Minibinder variants against a Methanobrevibacter cuticularis beta helix protein

The binder covers a patch of short strands and loops near the start of the target chain, where hydrophobic side chains and exposed backbone lie among lysines, arginines and asparagines. The target is a right-handed beta helix domain-containing protein from Methanobrevibacter cuticularis, possibly just one domain of it.

Target sequence: MIKSKTNGIIGHGNQNLFSKNRVSGNRIYGIQSSGNKNIISKNIANKNKHHGIKINGDKNKVTGNFARLCRIHGMKIEGDHNTVTGNKLGKKLNKRICVYGYKNNIKKNKA

Starting binder, 76 residues: MKISKDLKLSKDTRKLLKKALKLSKKGIKKVKGSFLTKGKIIEYEVDIKKLDKDYYSVEFSNPKTGNSFSINFKKV

This is the structural model for those sequences.
Amino acid sequence: MIKSKTNGIIGHGNQNLFSKNRVSGNRIYGIQSSGNKNIISKNIANKNKHHGIKINGDKNKVTGNFARLCRIHGMKIEGDHNTVTGNKLGKKLNKRICVYGYKNNIKKNKA
Amino acid sequence: MKISKDLKLSKDTRKLLKKALKLSKKGIKKVKGSFLTKGKIIEYEVDIKKLDKDYYSVEFSNPKTGNSFSINFKKV
Repeated sequence: MIKSKTNGIIGHGNQNLFSKNRVSGNRIYGIQSSGNKNIISKNIANKNKHHGIKINGDKNKVTGNFARLCRIHGMKIEGDHNTVTGNKLGKKLNKRICVYGYKNNIKKNKA
Repeated sequence: MKISKDLKLSKDTRKLLKKALKLSKKGIKKVKGSFLTKGKIIEYEVDIKKLDKDYYSVEFSNPKTGNSFSINFKKV
């Protein structure tokens, strides 16, 4: 691989807010966030080569984002007690969202 | 510096990135902004790296908390 494209926005830490960004067409992730109690809201992360939005951590809120036409999943969530609501992730159910962890609140996500 | 249309940053993020890039041309690797903390002014340490032809990464680090974030973008 001669040239590599990485994530669009990469966050590390807690209690960060990533809102209203358009991060589309990246080679891996649109937005990657690691840590707890972060808010990822109202972003557009379409057409990314892996996932639109990748979350590692607990008690994060992922709301109102678009992550359509991503190659693997619109979103991938690894952690506990995360809230993932009101996102638009594409029509294929098995590619819409992937969640590992306990007590995550996943609801009202649409195509 | 122009960024491809696939990355349209929020107003606060765009302001912080533009300021960091301007100061970096003057050799300054620190920038102050209220991003991510709702009105709290944070002095970020800034690291700019060329990833590939036309691709850049700007990392903002808060040494007091250990929080950081990076913005990767294509210059057009």

All structures are computed, and every verdict on binding is a prediction from a modeled interface, not a measurement.

At the start, the binder's fourth strand pairs with the target: binder S68, S70 and N72 form backbone hydrogen bonds with target H12, I10 and G8. A binder loop spanning D6 to S10 runs along target K20 to S24, and binder L36 rests on target N16, L17 and F18. Each variant adds mutations to the parent sequence, the best binder so far.

1. S10V with S70W is a predicted loss for binding. In the parent sequence, loop residue S10 sits against target K20 and bonds through its backbone to target N21, while strand residue S70 pairs with target I10. The variant has no reliable bound pose. Two small polar side chains become hydrophobic, one very bulky, and either could be responsible. Both are dropped.

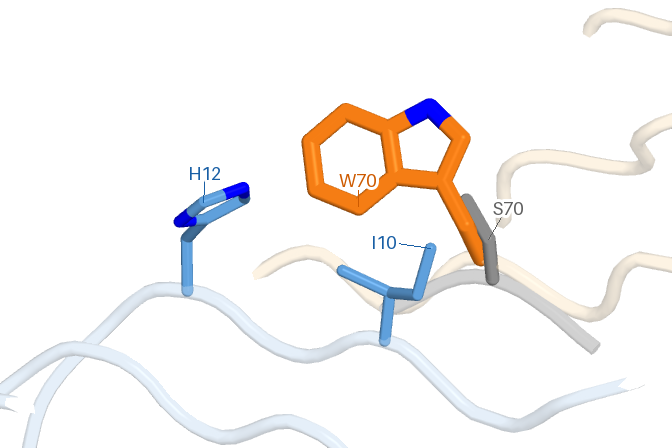
Binder S70W near target I10 and H12, with the old side chain gray, the new one orange and target residues blue. These views use one predicted model apiece and draw its polar contacts as dashes; the text counts only contacts that most of the models share.

2. S10N with S70E seems, in the model, to enhance affinity greatly. Binder N10 keeps the serine's contacts, packs against target N21 and extends its amide to hydrogen-bond with the backbone of target S19. E70 keeps the strand pairing and now also lies against target I10, plausibly using the carbon stem of its longer side chain. Binder K5 gains a backbone hydrogen bond to target R22. Both positions add contacts, so the credit cannot be divided. This becomes the parent sequence.

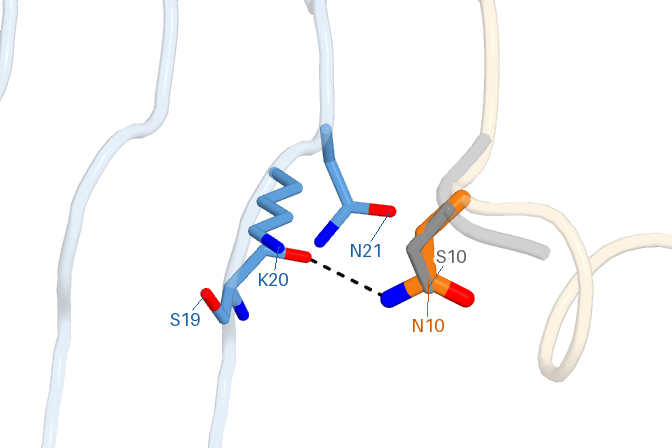
Binder S10N with target S19, K20 and N21.

3. Judged against the parent sequence, the K8Y, L9F, G66H variant's predicted hold on the target is far looser. Binder K8 normally pairs backbones with target R22 and lies along it, L9 packs against target I9, and G66, in the fourth strand, makes no lasting contact. With three rings introduced, the model cannot place the binder with confidence. Crowding is a possible cause, and none of the mutations is kept.

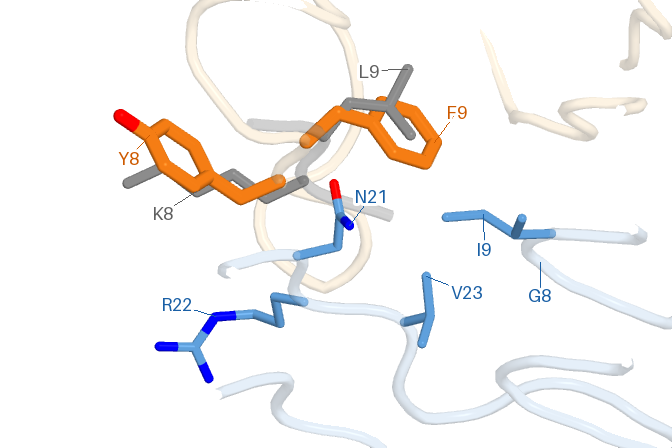
Binder K8Y and L9F with target G8, I9, N21, R22 and V23.

4. L9I with E70L is a large predicted loss for binding. The parent's L9 and E70 touch neighboring isoleucines, target I9 and I10, but the variant yields no dependable pose. Isoleucine moves the branch at position 9 closer to the backbone, and leucine removes the charge at 70. Hydrophobic character alone evidently does not ensure a fit. The parent sequence stands.

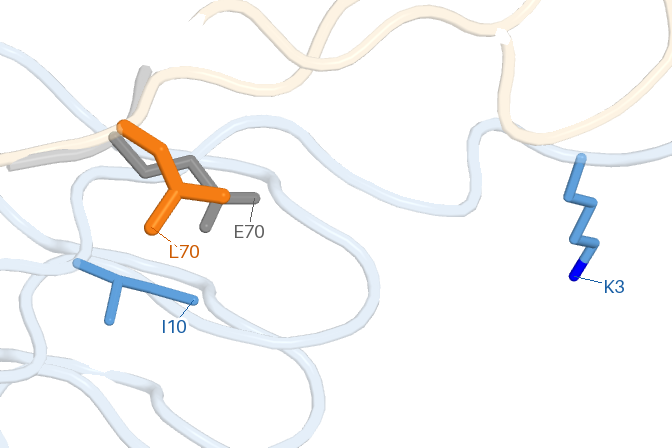
Binder E70L with target K3 and I10.

5. D52G with N67Q seems to diminish modeled affinity sharply. In the fourth strand, Q67 retains the asparagine's hydrogen bonds to target N16 and the backbone of target N14, but no longer packs against target G13. Position 52 has no steady target contact before or after, though glycine could destabilize the binder's second strand. These small contact changes do not fully explain the drop. Neither mutation carries forward.

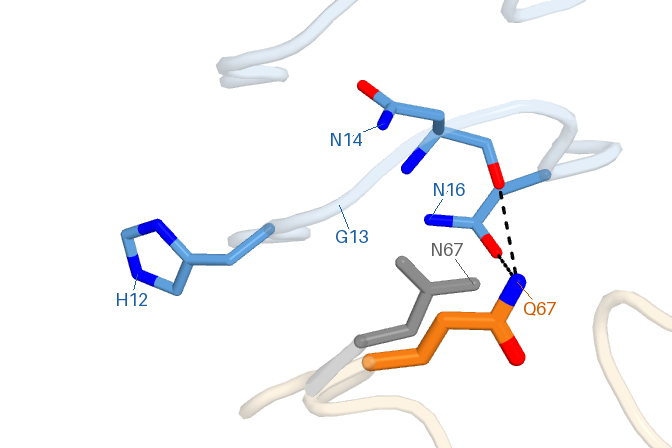
Binder N67Q with target H12, G13, N14 and N16.

6. Against the parent sequence, the N10Q, E70L, F73L variant's computed hold is much looser. Q10 stays against target K20 and N21 but loses the hydrogen bond to target S19. L70 pairs and packs with target I10 just as glutamate does, and position 73, further along that strand, makes no steady contact either way. New contacts from binder L51 to target K5, and from binder N72 to target S4 and K5, do not compensate. The variant is discarded, with E70L now present in two large setbacks.

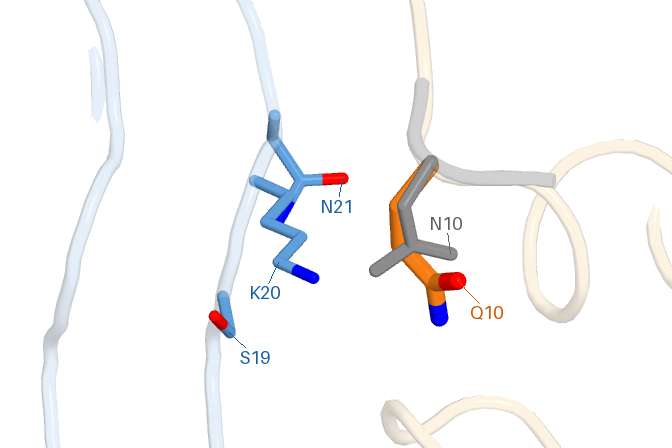
Binder N10Q beside target S19, K20 and N21.

7. N10Q with E70S is predicted to be roughly binding-neutral. Q10 packs against target S19 and K20 and keeps its backbone bond to target N21, without the hydrogen bond to S19. S70 keeps the pairing with target I10 but gives up the packing. Neither lost contact appears essential here, which points to E70L or F73L as the likelier problem in variant 6. The parent sequence is retained.

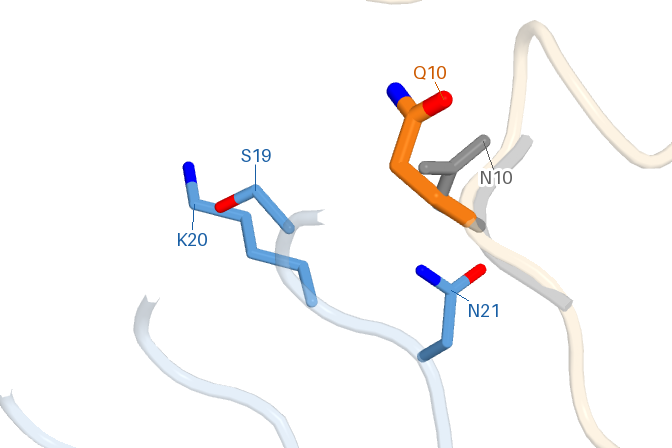
Binder N10Q, from the variant with E70S, beside target S19, K20 and N21.

8. N10S with I48V seems to diminish predicted affinity. Serine at position 10 keeps only the backbone bond to target N21, losing the bond to target S19 and the packing on target K20 and N21. Position 48, in the second strand, has no regular target contact with either side chain. Serine may be too short to cover this site, although an effect of I48V on the fold cannot be excluded. Both are dropped.

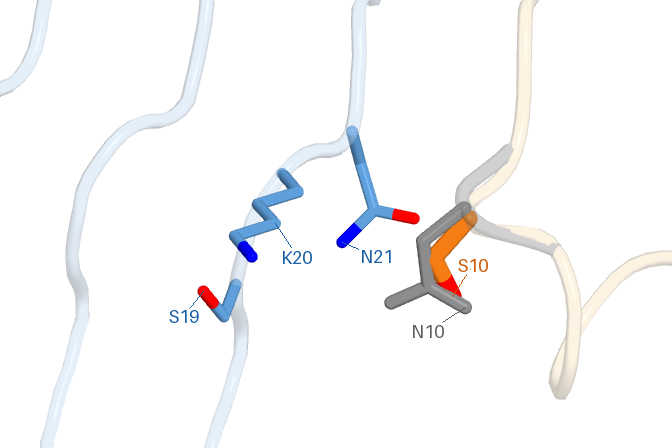
Binder N10S with target S19, K20 and N21.

9. Compared with the parent sequence, the L9T, Y55F, N72H variant's modeled hold is far looser. In the parent, L9 packs on target I9, Y55 in the third strand has no steady contact, and N72 pairs with target G8 while lying against target T6 and N7. No credible pose remains after mutation. This is the third replacement of L9 to coincide with a lost pose, which suggests that leucine's shape matters, though it never changes alone. The parent sequence stays.

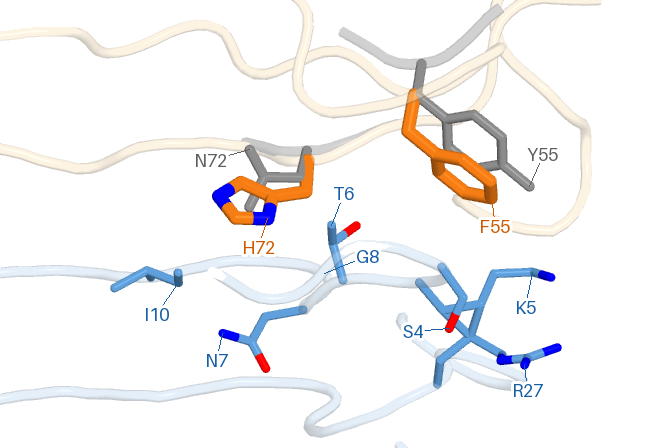
Binder N72H and Y55F with target S4, K5, T6, N7, G8, I10 and R27.

10. N10D with F35Y is a loss for binding in the model. D10 keeps the packing on target K20 and the backbone bond to target N21, but loses the packing on N21 and the bond to target S19. Aspartate matches asparagine in size yet lacks its hydrogen-donating amide, which may explain the missing bond. Loop residue 35 goes from no steady contact to grazing target L17, F18 and N21. Neither mutation is kept.

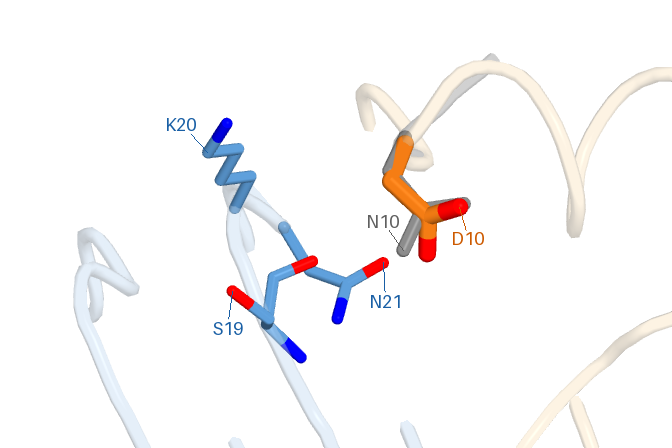
Binder N10D with target S19, K20 and N21.

11. T37P, D54N and F69L together seem to enhance computed affinity. In the fourth strand, L69 packs against target F18 as the larger phenylalanine does. P37 brushes target Q15 and N16, where threonine has no steady contact, and loop position 54 stays out of contact. Proline may stiffen its loop and leucine may fit more easily, but the contacts do not settle the cause. All three enter the parent sequence.

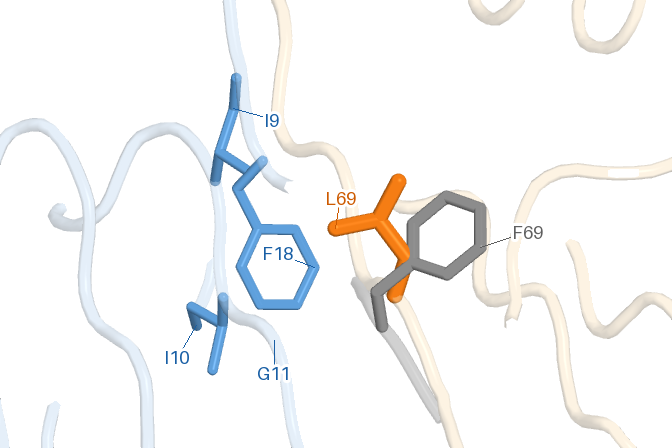
Binder F69L with target I9, I10, G11 and F18.

12. Judged against this parent sequence, the K8Y, S68L variant's predicted hold is looser. Y8 reproduces the lysine's backbone pairing and packing with target R22. L68 keeps the serine's pairing with target H12 and adds packing against it. The contacts therefore do not explain the decline, and touching more of the target is no guarantee of improvement. The variant is set aside.

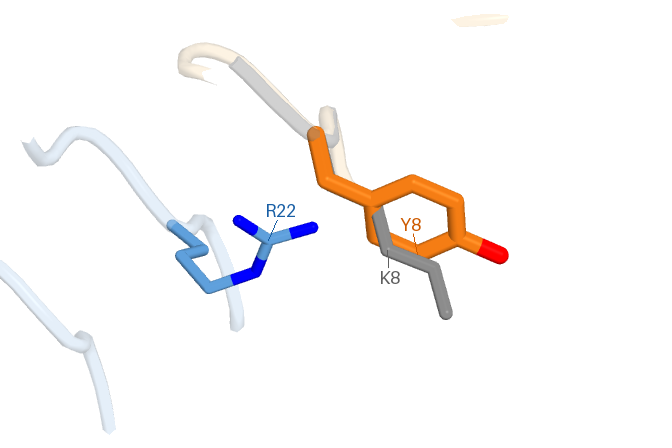
Binder K8Y with target R22.

13. L69R with E70D is predicted to be a large loss for binding. The parent's L69 rests on target F18, and E70 pairs and packs with target I10, but the variant has no trustworthy pose. Arginine would bring a long, charged side chain into a hydrophobic spot. Aspartate would hold its charge closer to the paired backbone and is a poor strand former. Either could disrupt the pairing, and both are dropped.

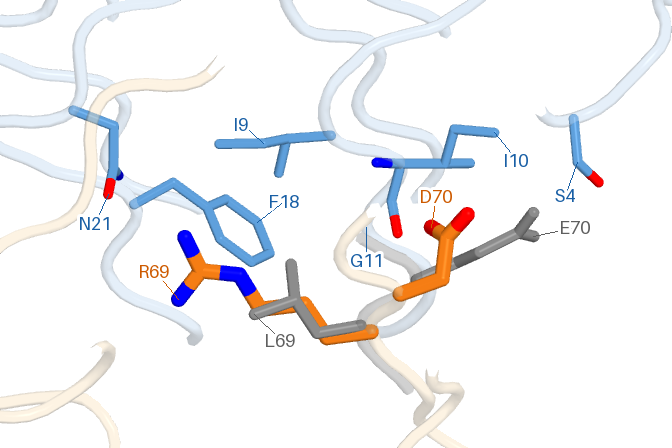
Binder E70D and L69R, laid onto the parent's pose, with target S4, I9, I10, G11, F18 and N21.

14. L69A with K74E seems to enhance affinity in the prediction. Even as alanine, position 69 still packs against target F18. Further along the strand, K74 has no steady contact, whereas E74 forms a salt bridge with target K5. Binder D6 also gains a salt bridge with target K5, binder F35 packs on target F18, and binder Y55 bonds to the backbone of target T6, while binder L7 loses contact with target I9. Charge complementarity and extra room around target F18 may both contribute. This becomes the parent sequence.

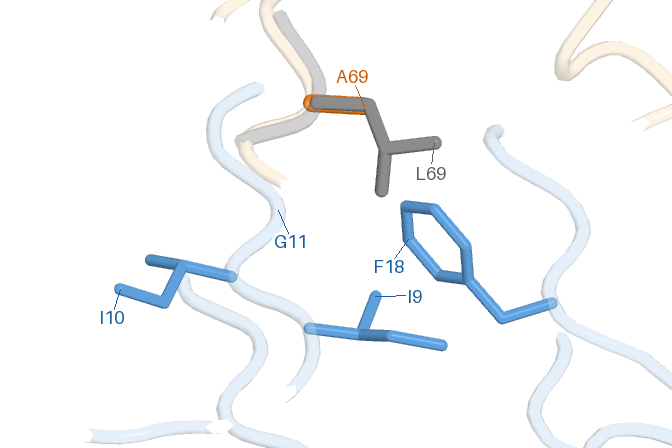
Binder L69A with target I9, I10, G11 and F18.

15. Relative to the parent sequence, the N10H, P37R variant's modeled hold is much looser. H10 keeps the packing on target K20 and the backbone bond to target N21, but loses asparagine's side-chain hydrogen bonds to target S19 and N21. P37 packs on target L17 in the parent, whereas R37 finds no steady partner, and binder F35 leaves target F18. Both loops lose contacts, so neither mutation takes the blame alone. Both are discarded.

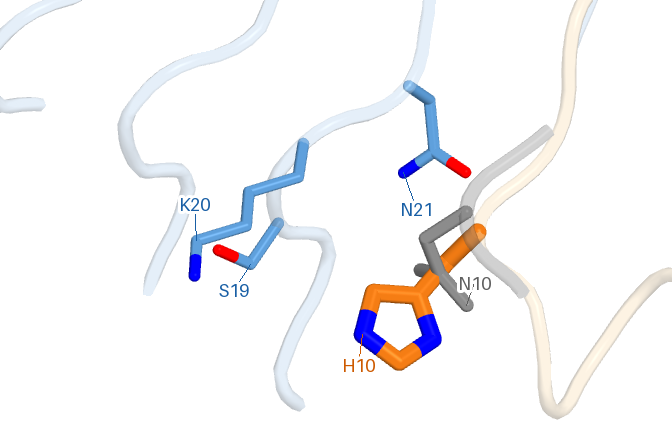
Binder N10H with target S19, K20 and N21.

16. E70S with F73I is a large computed loss for binding. S70 still pairs with target I10 but no longer packs on it, and I73 loses the phenylalanine's faint contact with target R27. Binder N72 gains packing on target N7, but its backbone bond to target R27 disappears, as does that of binder K5 to target R22. Since E70S is tolerated in variant 7, albeit in a different background, suspicion falls on F73I, perhaps through weaker support of the strand. The parent sequence is retained.

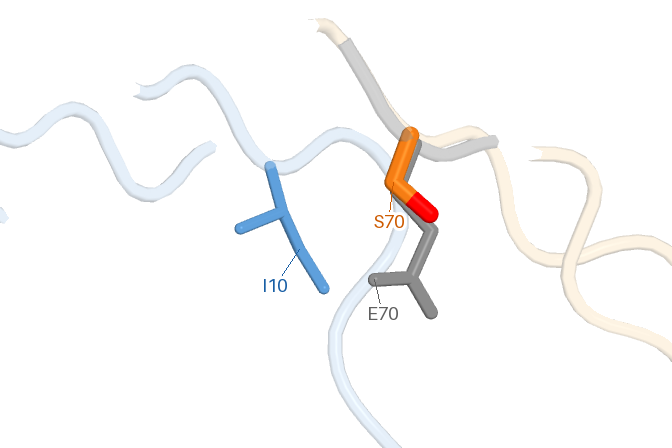
Binder E70S with target I10.

The best design overall is variant 14, which carries S10N, T37P, D54N, F69A, S70E and K74E. Its modeled interface is confident, and it is predicted to bind far better than the starting binder.

Final sequence: MKISKDLKLNKDTRKLLKKALKLSKKGIKKVKGSFLPKGKIIEYEVDIKKLDKNYYSVEFSNPKTGNSAEINFEKV

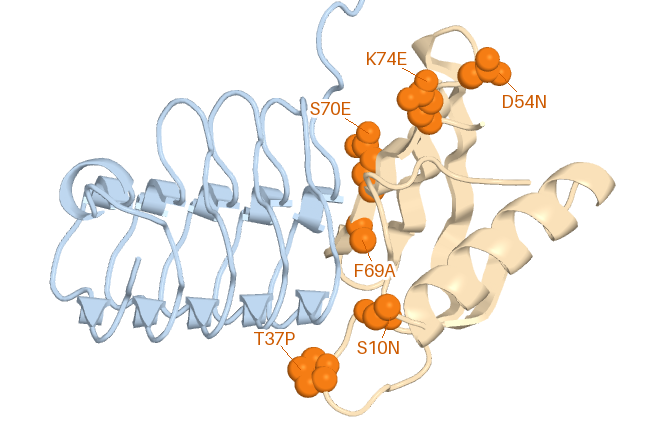
The whole final complex, with the target pale blue, the binder pale orange and the side chains that differ from the start as orange spheres.

For this target, the predictions favor a binder with two runs of backbone pairing: positions 68, 70 and 72 against target H12, I10 and G8, and positions 6 and 8 against target S24 and R22. Position 10 does best with an amide beside target S19 to N21, with asparagine preferred and glutamine tolerated in one combination. Glutamate at 70 packs on target I10, and N67 suits target G13 and N14. A small nonpolar residue at 69, together with F35 and P37, covers target F18 and L17. Acidic residues at 6 and 74 complement target K5, with D6 also reaching target R27.

The predictions also favor keeping binder L9 and F73, although neither makes a steady target contact in the final model. They disfavor variants carrying tryptophan, leucine or aspartate at 70, arginine at 69 or 37, tyrosine at 8, or valine, serine, aspartate or histidine at 10. Every mutation is tested alongside others, so these preferences at single positions remain inferences.